# Side-chain substitutions in a minibinder against a Microvirga response regulator

The target was a Microvirga response regulator with CheY-like receiver, AAA-type ATPase and DNA-binding domains, of which the sequence shown may cover only one.

Target sequence: MDSTSSDLAAPSILVVDDDAGVRTAIALALRQAGYEAVPASSGEDALDLIAAADFDGLYCTIELPGQVDGWEVGTTFSFIWPDKPAVYASAVQTILPGRLRHGIFLRKPFAMDRLVRVFEAGATAASAKRQLT

Starting minibinder sequence: MSEVEERLIRYYRDPSISNESLVEIAFAFAEEAVEELGVDPKERLAELFREHGIDVSKASPRKALIGAAIKQYLKARR

Predicted starting complex, target first:
């Protein structure tokens, strides 16, 4: 008689980038590090996924096509999941807006191992913050 | 239309309304739909948006917040 092995769900990261090559590379790096990666190619698709499912982290490029940019995706994500790590990337921007100050900013281009380390460090930092209270 | 539903639409359309207030009215809306009207709050929301000319298929940050709040309310019920 075997025990149920239901406790091995991988953390799920929403990966938002309109560049398919970047999105695929990020998804691969995250999966190799033990995460599930859920891709979205637009801010609109990201918002639909945020409304429909739960996530343990966000990667989001700031410059997205269409009417919903990465700041809007990030504000929505962080309001719903304020303690979960969020990474924002841009080739153009240099600072986070104040309402996203708990996120981590990566200037493009960036190494994939740095992206993975942000998610690993974000989980550690969130735990440390809760223990200070 | 109830006062809660009227307020939900008004809050949704007013960009000065805080995310906190929007989530609070979404909780009240979900509770009213379930407890008083006996209907699925997601179905009722879609109907309400259509009645007010809000495109239910168009993604928006505030629609995502309302959807997440309804989901959270339903998970908290037994």
């Amino acid at each position: 008689m075997d025990s149920t092995s239901s406790d091995l769900a991988a953390p799920s990261i929403l990966v938002v980038d309109d560049d398919a090559g970047v999105r695929t590379a990020i998804a691969l790096a995250l999966r190799q590090a033990g995460y599930e990666a859920v891709p979205a190619s637009s801010g609109e698709d990201a918002l639909d996924l945020i409304a429909a499912a739960d996530f343990d982290g966000l990667y989001c490029t700031i410059e997205l096509p269409g009417q919903v940019d990465g700041w809007e995706v990030g504000t929505t994500f962080s309001f719903i999941w304020p303690d979960k790590p969020a990474v924002y990337a841009s080739a153009v921007q240099t600072i986070l807006p104040g309402r996203l100050r708990h996120g981590i900013f990566l200037r493009k281009p960036f190494a994939m191992d740095r992206l993975v380390r942000v998610f690993e460090a974000g989980a550690t930092a969130a735990s440390a913050k809760r223990q200070l209270t | 239309m109830s006062e809660v539903e009227e307020r939900l639409i008004r809050y949704y359309r007013d960009p000065s309304i805080s995310n906190e207030s929007l989530v609070e009215i979404a909780f009240a809306f979900a509770e009213e739909a379930v407890e008083e009207l006996g209907v699925d709050p997601k179905e009722r929301l879609a109907e309400l948006f259509r009645e007010h000319g809000i495109d239910v298929s168009k993604a928006s940050p505030r629609k995502a917040l309302i959807g997440a709040a309804i989901k959270q309310y339903l998970k908290a019920r037994r």

All structures and binding effects described here came from computation, and none is an experimental finding.

## Helix 2 and target F79

In step 1, introducing N19P and E20R led to looser predicted binding. Both original residues, in binder helix 2, had packed against target F79. The variant could not be placed on the target with confidence, so its contacts were unknown. Proline can disturb a helix and arginine reverses the charge of glutamate, but their effects could not be separated. The starting design remained the parent sequence.

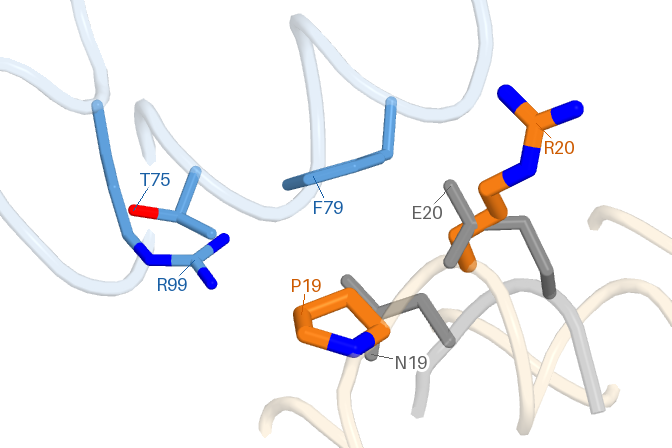
N19P and E20R are shown near target T75, F79 and R99, with old side chains in gray, new ones in orange and target residues in blue. In every panel, a dashed line is a polar contact in that particular model; only those that persist from model to model count as bonds in the text.

Carrying N19E and E20V, the modelled complex in step 2 appeared less stable than that of the parent sequence. The same two F79 contacts were altered, and again no reliable binding arrangement emerged. Since this pair contained neither proline nor arginine, the simplest inference from both steps was that at least one original side chain fitted particularly well beside the aromatic ring. Neither substitution was kept.

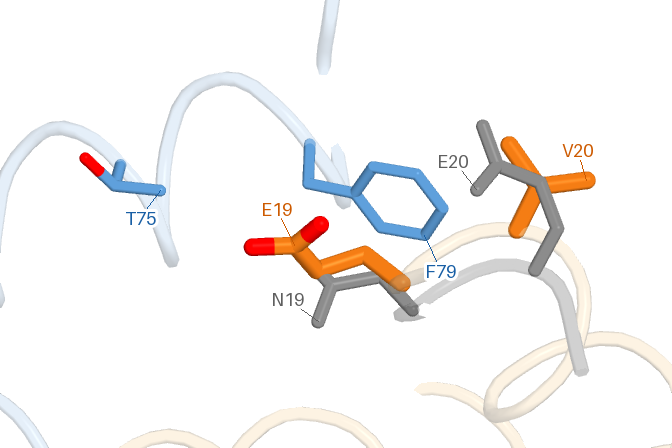
N19E and E20V are shown with target T75 and F79.

## The loop leading into helix 4

In step 3, the A59H/P61K variant was predicted to be a poorer binder and was discarded. Binder A59, in the loop, had packed on target E44, while P61, early in helix 4, had rested on target L47. The variant's position was too uncertain to assign contacts. Two compact, nonpolar residues had given way to larger, polar ones, which may have fitted this close approach poorly.

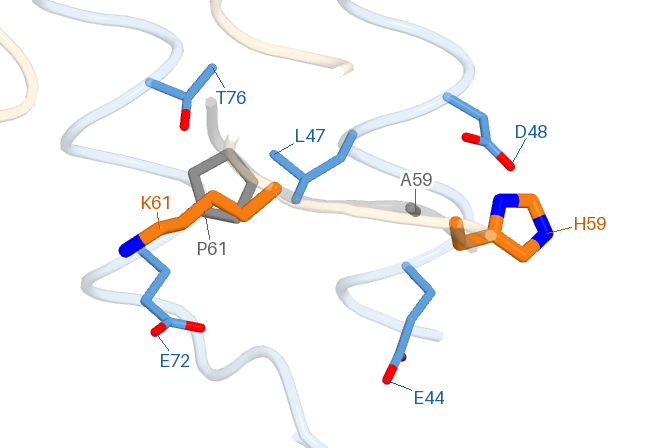
P61K and A59H are shown with target E44, L47, D48, E72 and T76.

With S60T, in step 4, the predicted interface was better than that of the parent sequence. This binder loop residue only grazed target L47, whether as serine or threonine, so the contacts did not explain the gain. Threonine retains the hydroxyl and adds a methyl branch, which might have steadied the loop. S60T was carried forward.

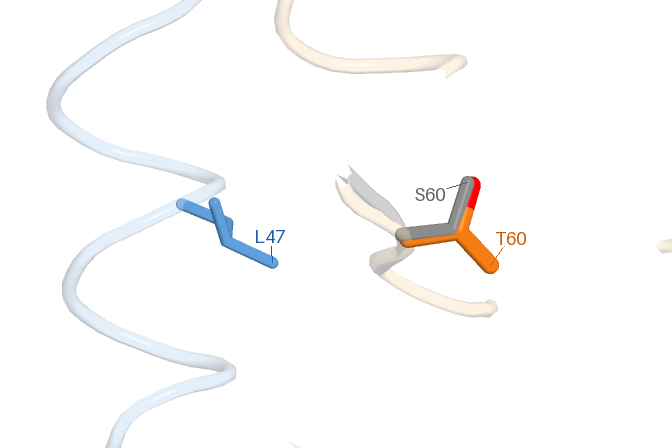
S60T is shown beside target L47.

## Contacts around target F79 and D54

For V23F with K71R, in step 5, predicted affinity went up. In binder helix 2, F23 packed on target F79 as valine had, now offering an aromatic ring to an aromatic partner. In helix 4, K71 had formed a salt bridge with target D54, packed on A52 and A53, and hydrogen-bonded to the backbone of I50 and A53. R71 kept all of these and also bonded to the backbone of target A51, consistent with arginine's ability to donate hydrogen bonds in several directions. Binder L65 lost its contact with target T76. Neither substitution could be credited alone, and both entered the parent sequence.

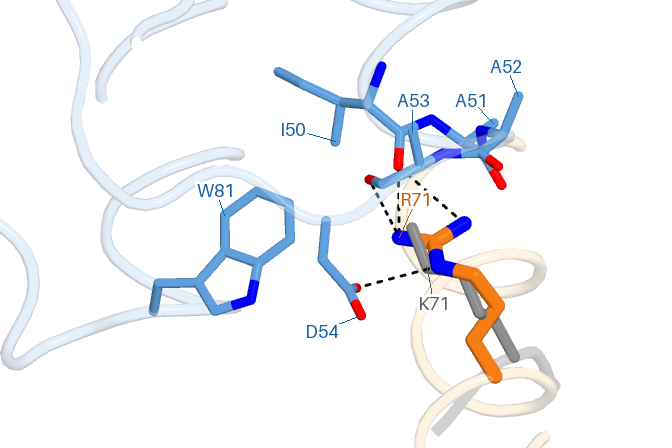
K71R is shown with target I50, A51, A52, A53, D54 and W81.

Relative to the parent sequence, E20S and K75L greatly weakened the predicted association in step 6. Binder S20 still packed on target F79, although with a shorter side chain. In helix 4, K75 had formed another salt bridge with target D54, whereas the uncharged L75 only brushed that aspartate. Loss of the charge pair was a plausible cause, though E20S may have contributed. The pair was dropped.

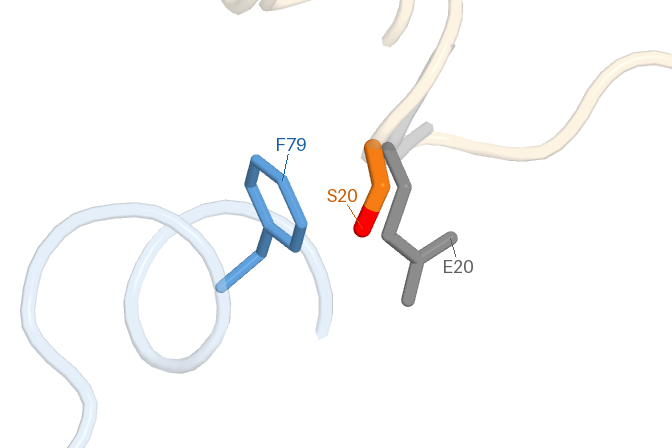
E20S is shown against target F79.

When F23H and K75F were introduced in step 7, modelled binding became much looser. Binder H23 maintained packing on target F79 with a smaller, more polar ring. F75 lost the salt bridge to target D54 and made no lasting contact in its place. As in step 6, removal of the lysine coincided with a change facing F79, so the cost could not be divided between the sites. The parent sequence was retained.

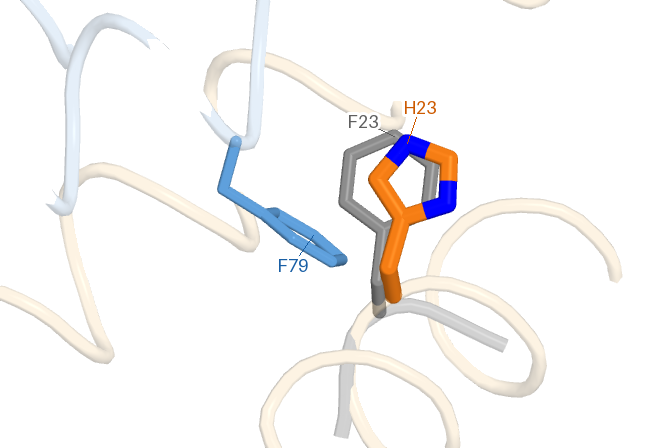
F23H is shown against target F79.

With L65F and K75R in step 8, the predicted complex appeared far less stable than that of the parent sequence. In binder helix 4, L65 had packed on target F79 and I80, and F65 reached T76 as well. R75 preserved the salt bridge with target D54. Elsewhere, binder P61 gained packing on target E72 and binder K63 paired with target D48, while binder A64 lost target L47.

These changes suggested that the bulkier phenylalanine had shifted the helix, although arginine may also have been an imperfect replacement for lysine. Added contacts and a conserved charge did not ensure a better prediction, and neither substitution was kept.

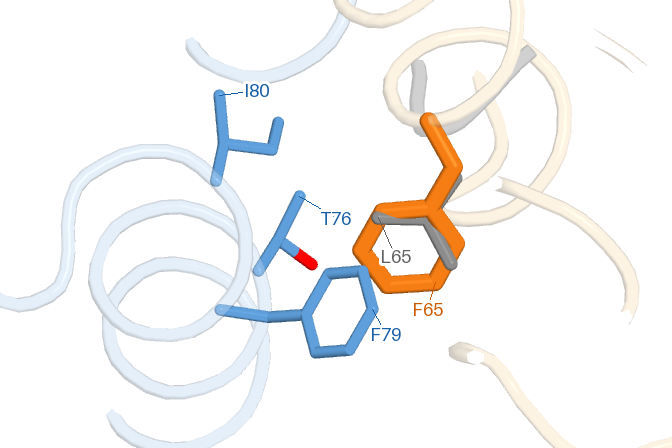
L65F is shown with target T76, F79 and I80.

## Helix 4 and its flanking loops

In step 9, the A64M/R78M variant behaved in the predictions as a severely compromised binder. Binder A64, in helix 4, had packed on target L47, whereas the terminal R78 had no persistent target contact. No dependable pose was obtained for the variant. Crowding by methionine at position 64 was the more direct explanation, but it was not tested alone. Both substitutions were set aside.

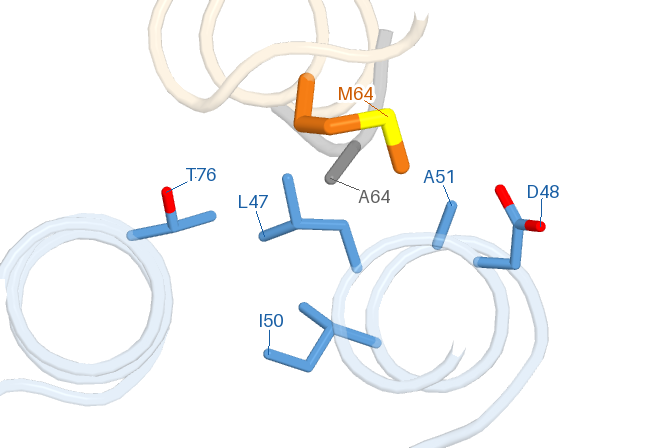
A64M is shown with target L47, D48, I50, A51 and T76.

The interface predicted for T60W with R71L, in step 10, was far worse than that of the parent sequence. Binder T60 had lain at the edge of target L47, while R71 had engaged target D54 and the backbone of I50, A51 and A53. The variant's placement was unresolved. A leucine side chain can supply neither a salt bridge nor hydrogen bonds, and tryptophan added considerable bulk to the loop, so either could have been responsible. The variant was not carried forward.

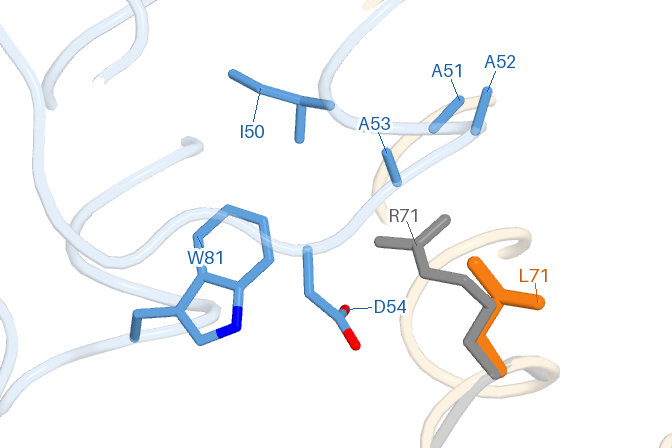
R71L is shown with target I50, A51, A52, A53, D54 and W81, with the variant laid onto the earlier design's pose.

## The binding face and its surroundings

With E43A and S57E in step 11, predicted affinity rose. Binder position 43, in helix 3, and position 57, in a loop, had no sustained target contact before or after substitution. The contacts therefore offered no explanation, although an effect on the binder's own fold was possible. Both substitutions joined the parent sequence.

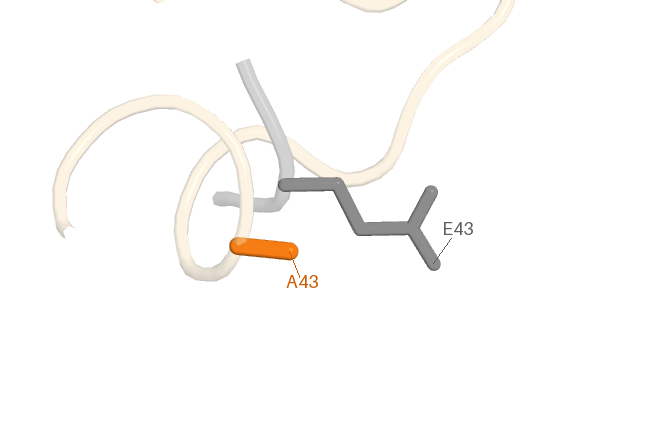
E43A is shown, with no target residue close enough to be drawn.

Compared with the parent sequence, K63R and A68S left the predicted association about the same in step 12. Both lay in binder helix 4. K63 had only skimmed target A51, and R63 made no regular contact. S68 packed on target I80 as alanine had, suggesting that this site could accommodate a small polar side chain. The parent sequence was left unchanged.

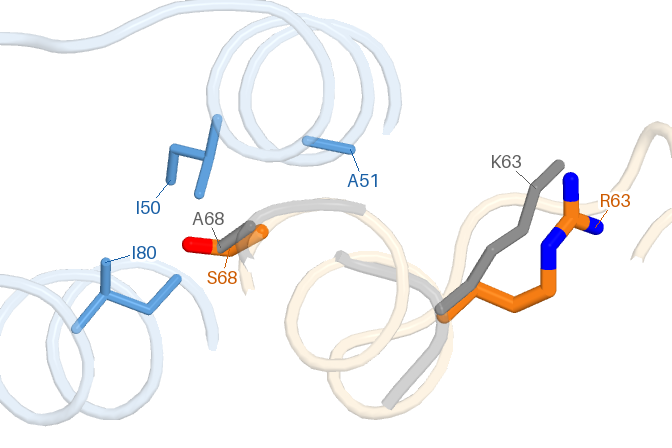
A68S and K63R are shown with target I50, A51 and I80.

Introducing P61N and R71Y in step 13 gave much looser predicted binding. Binder P61 had packed on target L47, whereas N61 packed on target E72 and formed a backbone hydrogen bond with it. Binder Y71 lay against target A52, A53 and D54 but could not reproduce arginine's salt bridge. Binder Q72 gained a hydrogen bond to D54. The new polar contacts apparently did not compensate for the lost L47 packing and charge pair, and the variant was dropped.

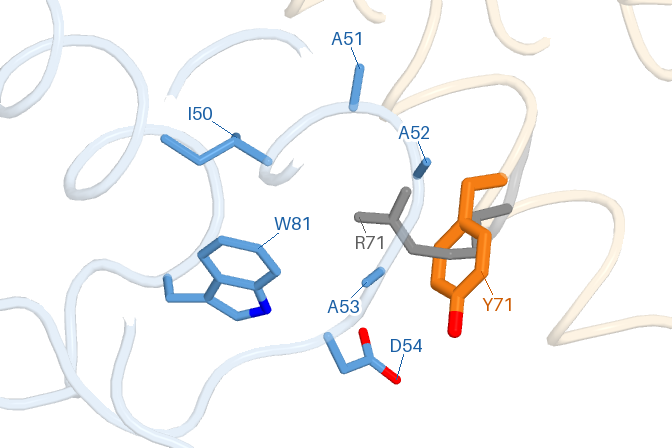
R71Y is shown with target I50, A51, A52, A53, D54 and W81.

Carrying A28E, the modelled complex in step 14 appeared about as stable as that of the parent sequence. Neither alanine nor glutamate at this position in binder helix 2 engaged the target consistently, which fitted the neutral result. The substitution was not adopted.

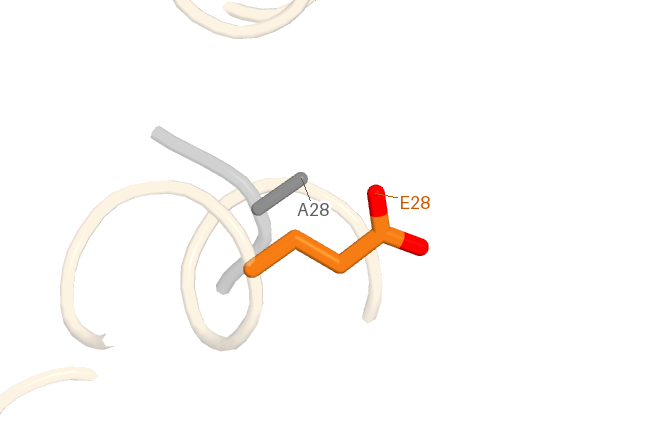
A28E is shown, with no target residue near enough to appear.

In step 15, the F23I/A59H variant was predicted to be a much poorer binder and was discarded. Binder F23 had packed on target F79 and binder A59 on target E44, but the variant had no trustworthy pose. A59H had now appeared in two such variants, suggesting that histidine fitted poorly in this loop. Removal of the ring at position 23 could also have mattered.

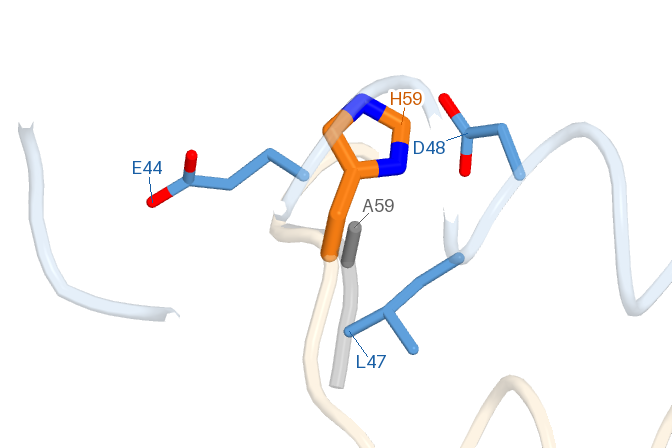
A59H is shown with target E44, L47 and D48.

For F27K with A46P, in step 16, the predicted interface was better than that of the parent sequence. Neither binder position 27, in helix 2, nor position 46, in helix 3, held a steady target contact in either form. However, binder A64 gained packing on target I50. A small adjustment of the fold may have seated helix 4 more closely, although neither substitution was isolated. Both were retained.

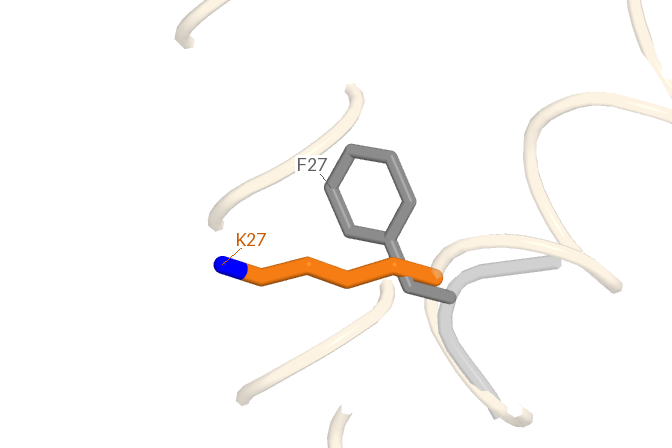
F27K is shown, with no target residue within drawing range.

## The interface as a whole

The best design combined V23F, F27K, E43A, A46P, S57E, S60T and K71R. It was predicted to bind far better than the starting design, with a confidently modelled interface.

Final minibinder sequence: MSEVEERLIRYYRDPSISNESLFEIAKAFAEEAVEELGVDPKARLPELFREHGIDVEKATPRKALIGAAIRQYLKARR

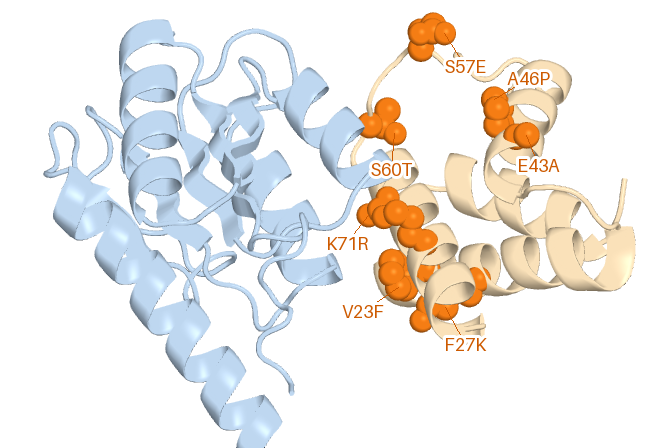
The whole final complex is shown with the target in pale blue, the binder in pale orange and side chains that differ from the start as orange spheres.

The predictions favored a binder that covered the target's hydrophobic helical surface. Binder N19, E20 and an aromatic F23 packed on target F79, while binder L65 contacted F79 and I80. Compact side chains suited the other packing sites: binder A59 against target E44, P61 against L47, A64 against L47, I50 and A51, and alanine or serine at position 68 against I80. Threonine was preferred to serine at binder position 60.

Beside this surface, the predictions favored two positive side chains facing target D54: K75, and an R71 that also bonded to the backbone of target I50, A51 and A53. They disfavored variants that removed either charge, replaced N19 and E20 together, exchanged P61 for a polar residue, or added substantial bulk at binder positions 59, 60, 64 or 65. Because those changes were all tested in pairs, the preferences at individual positions remained inferences.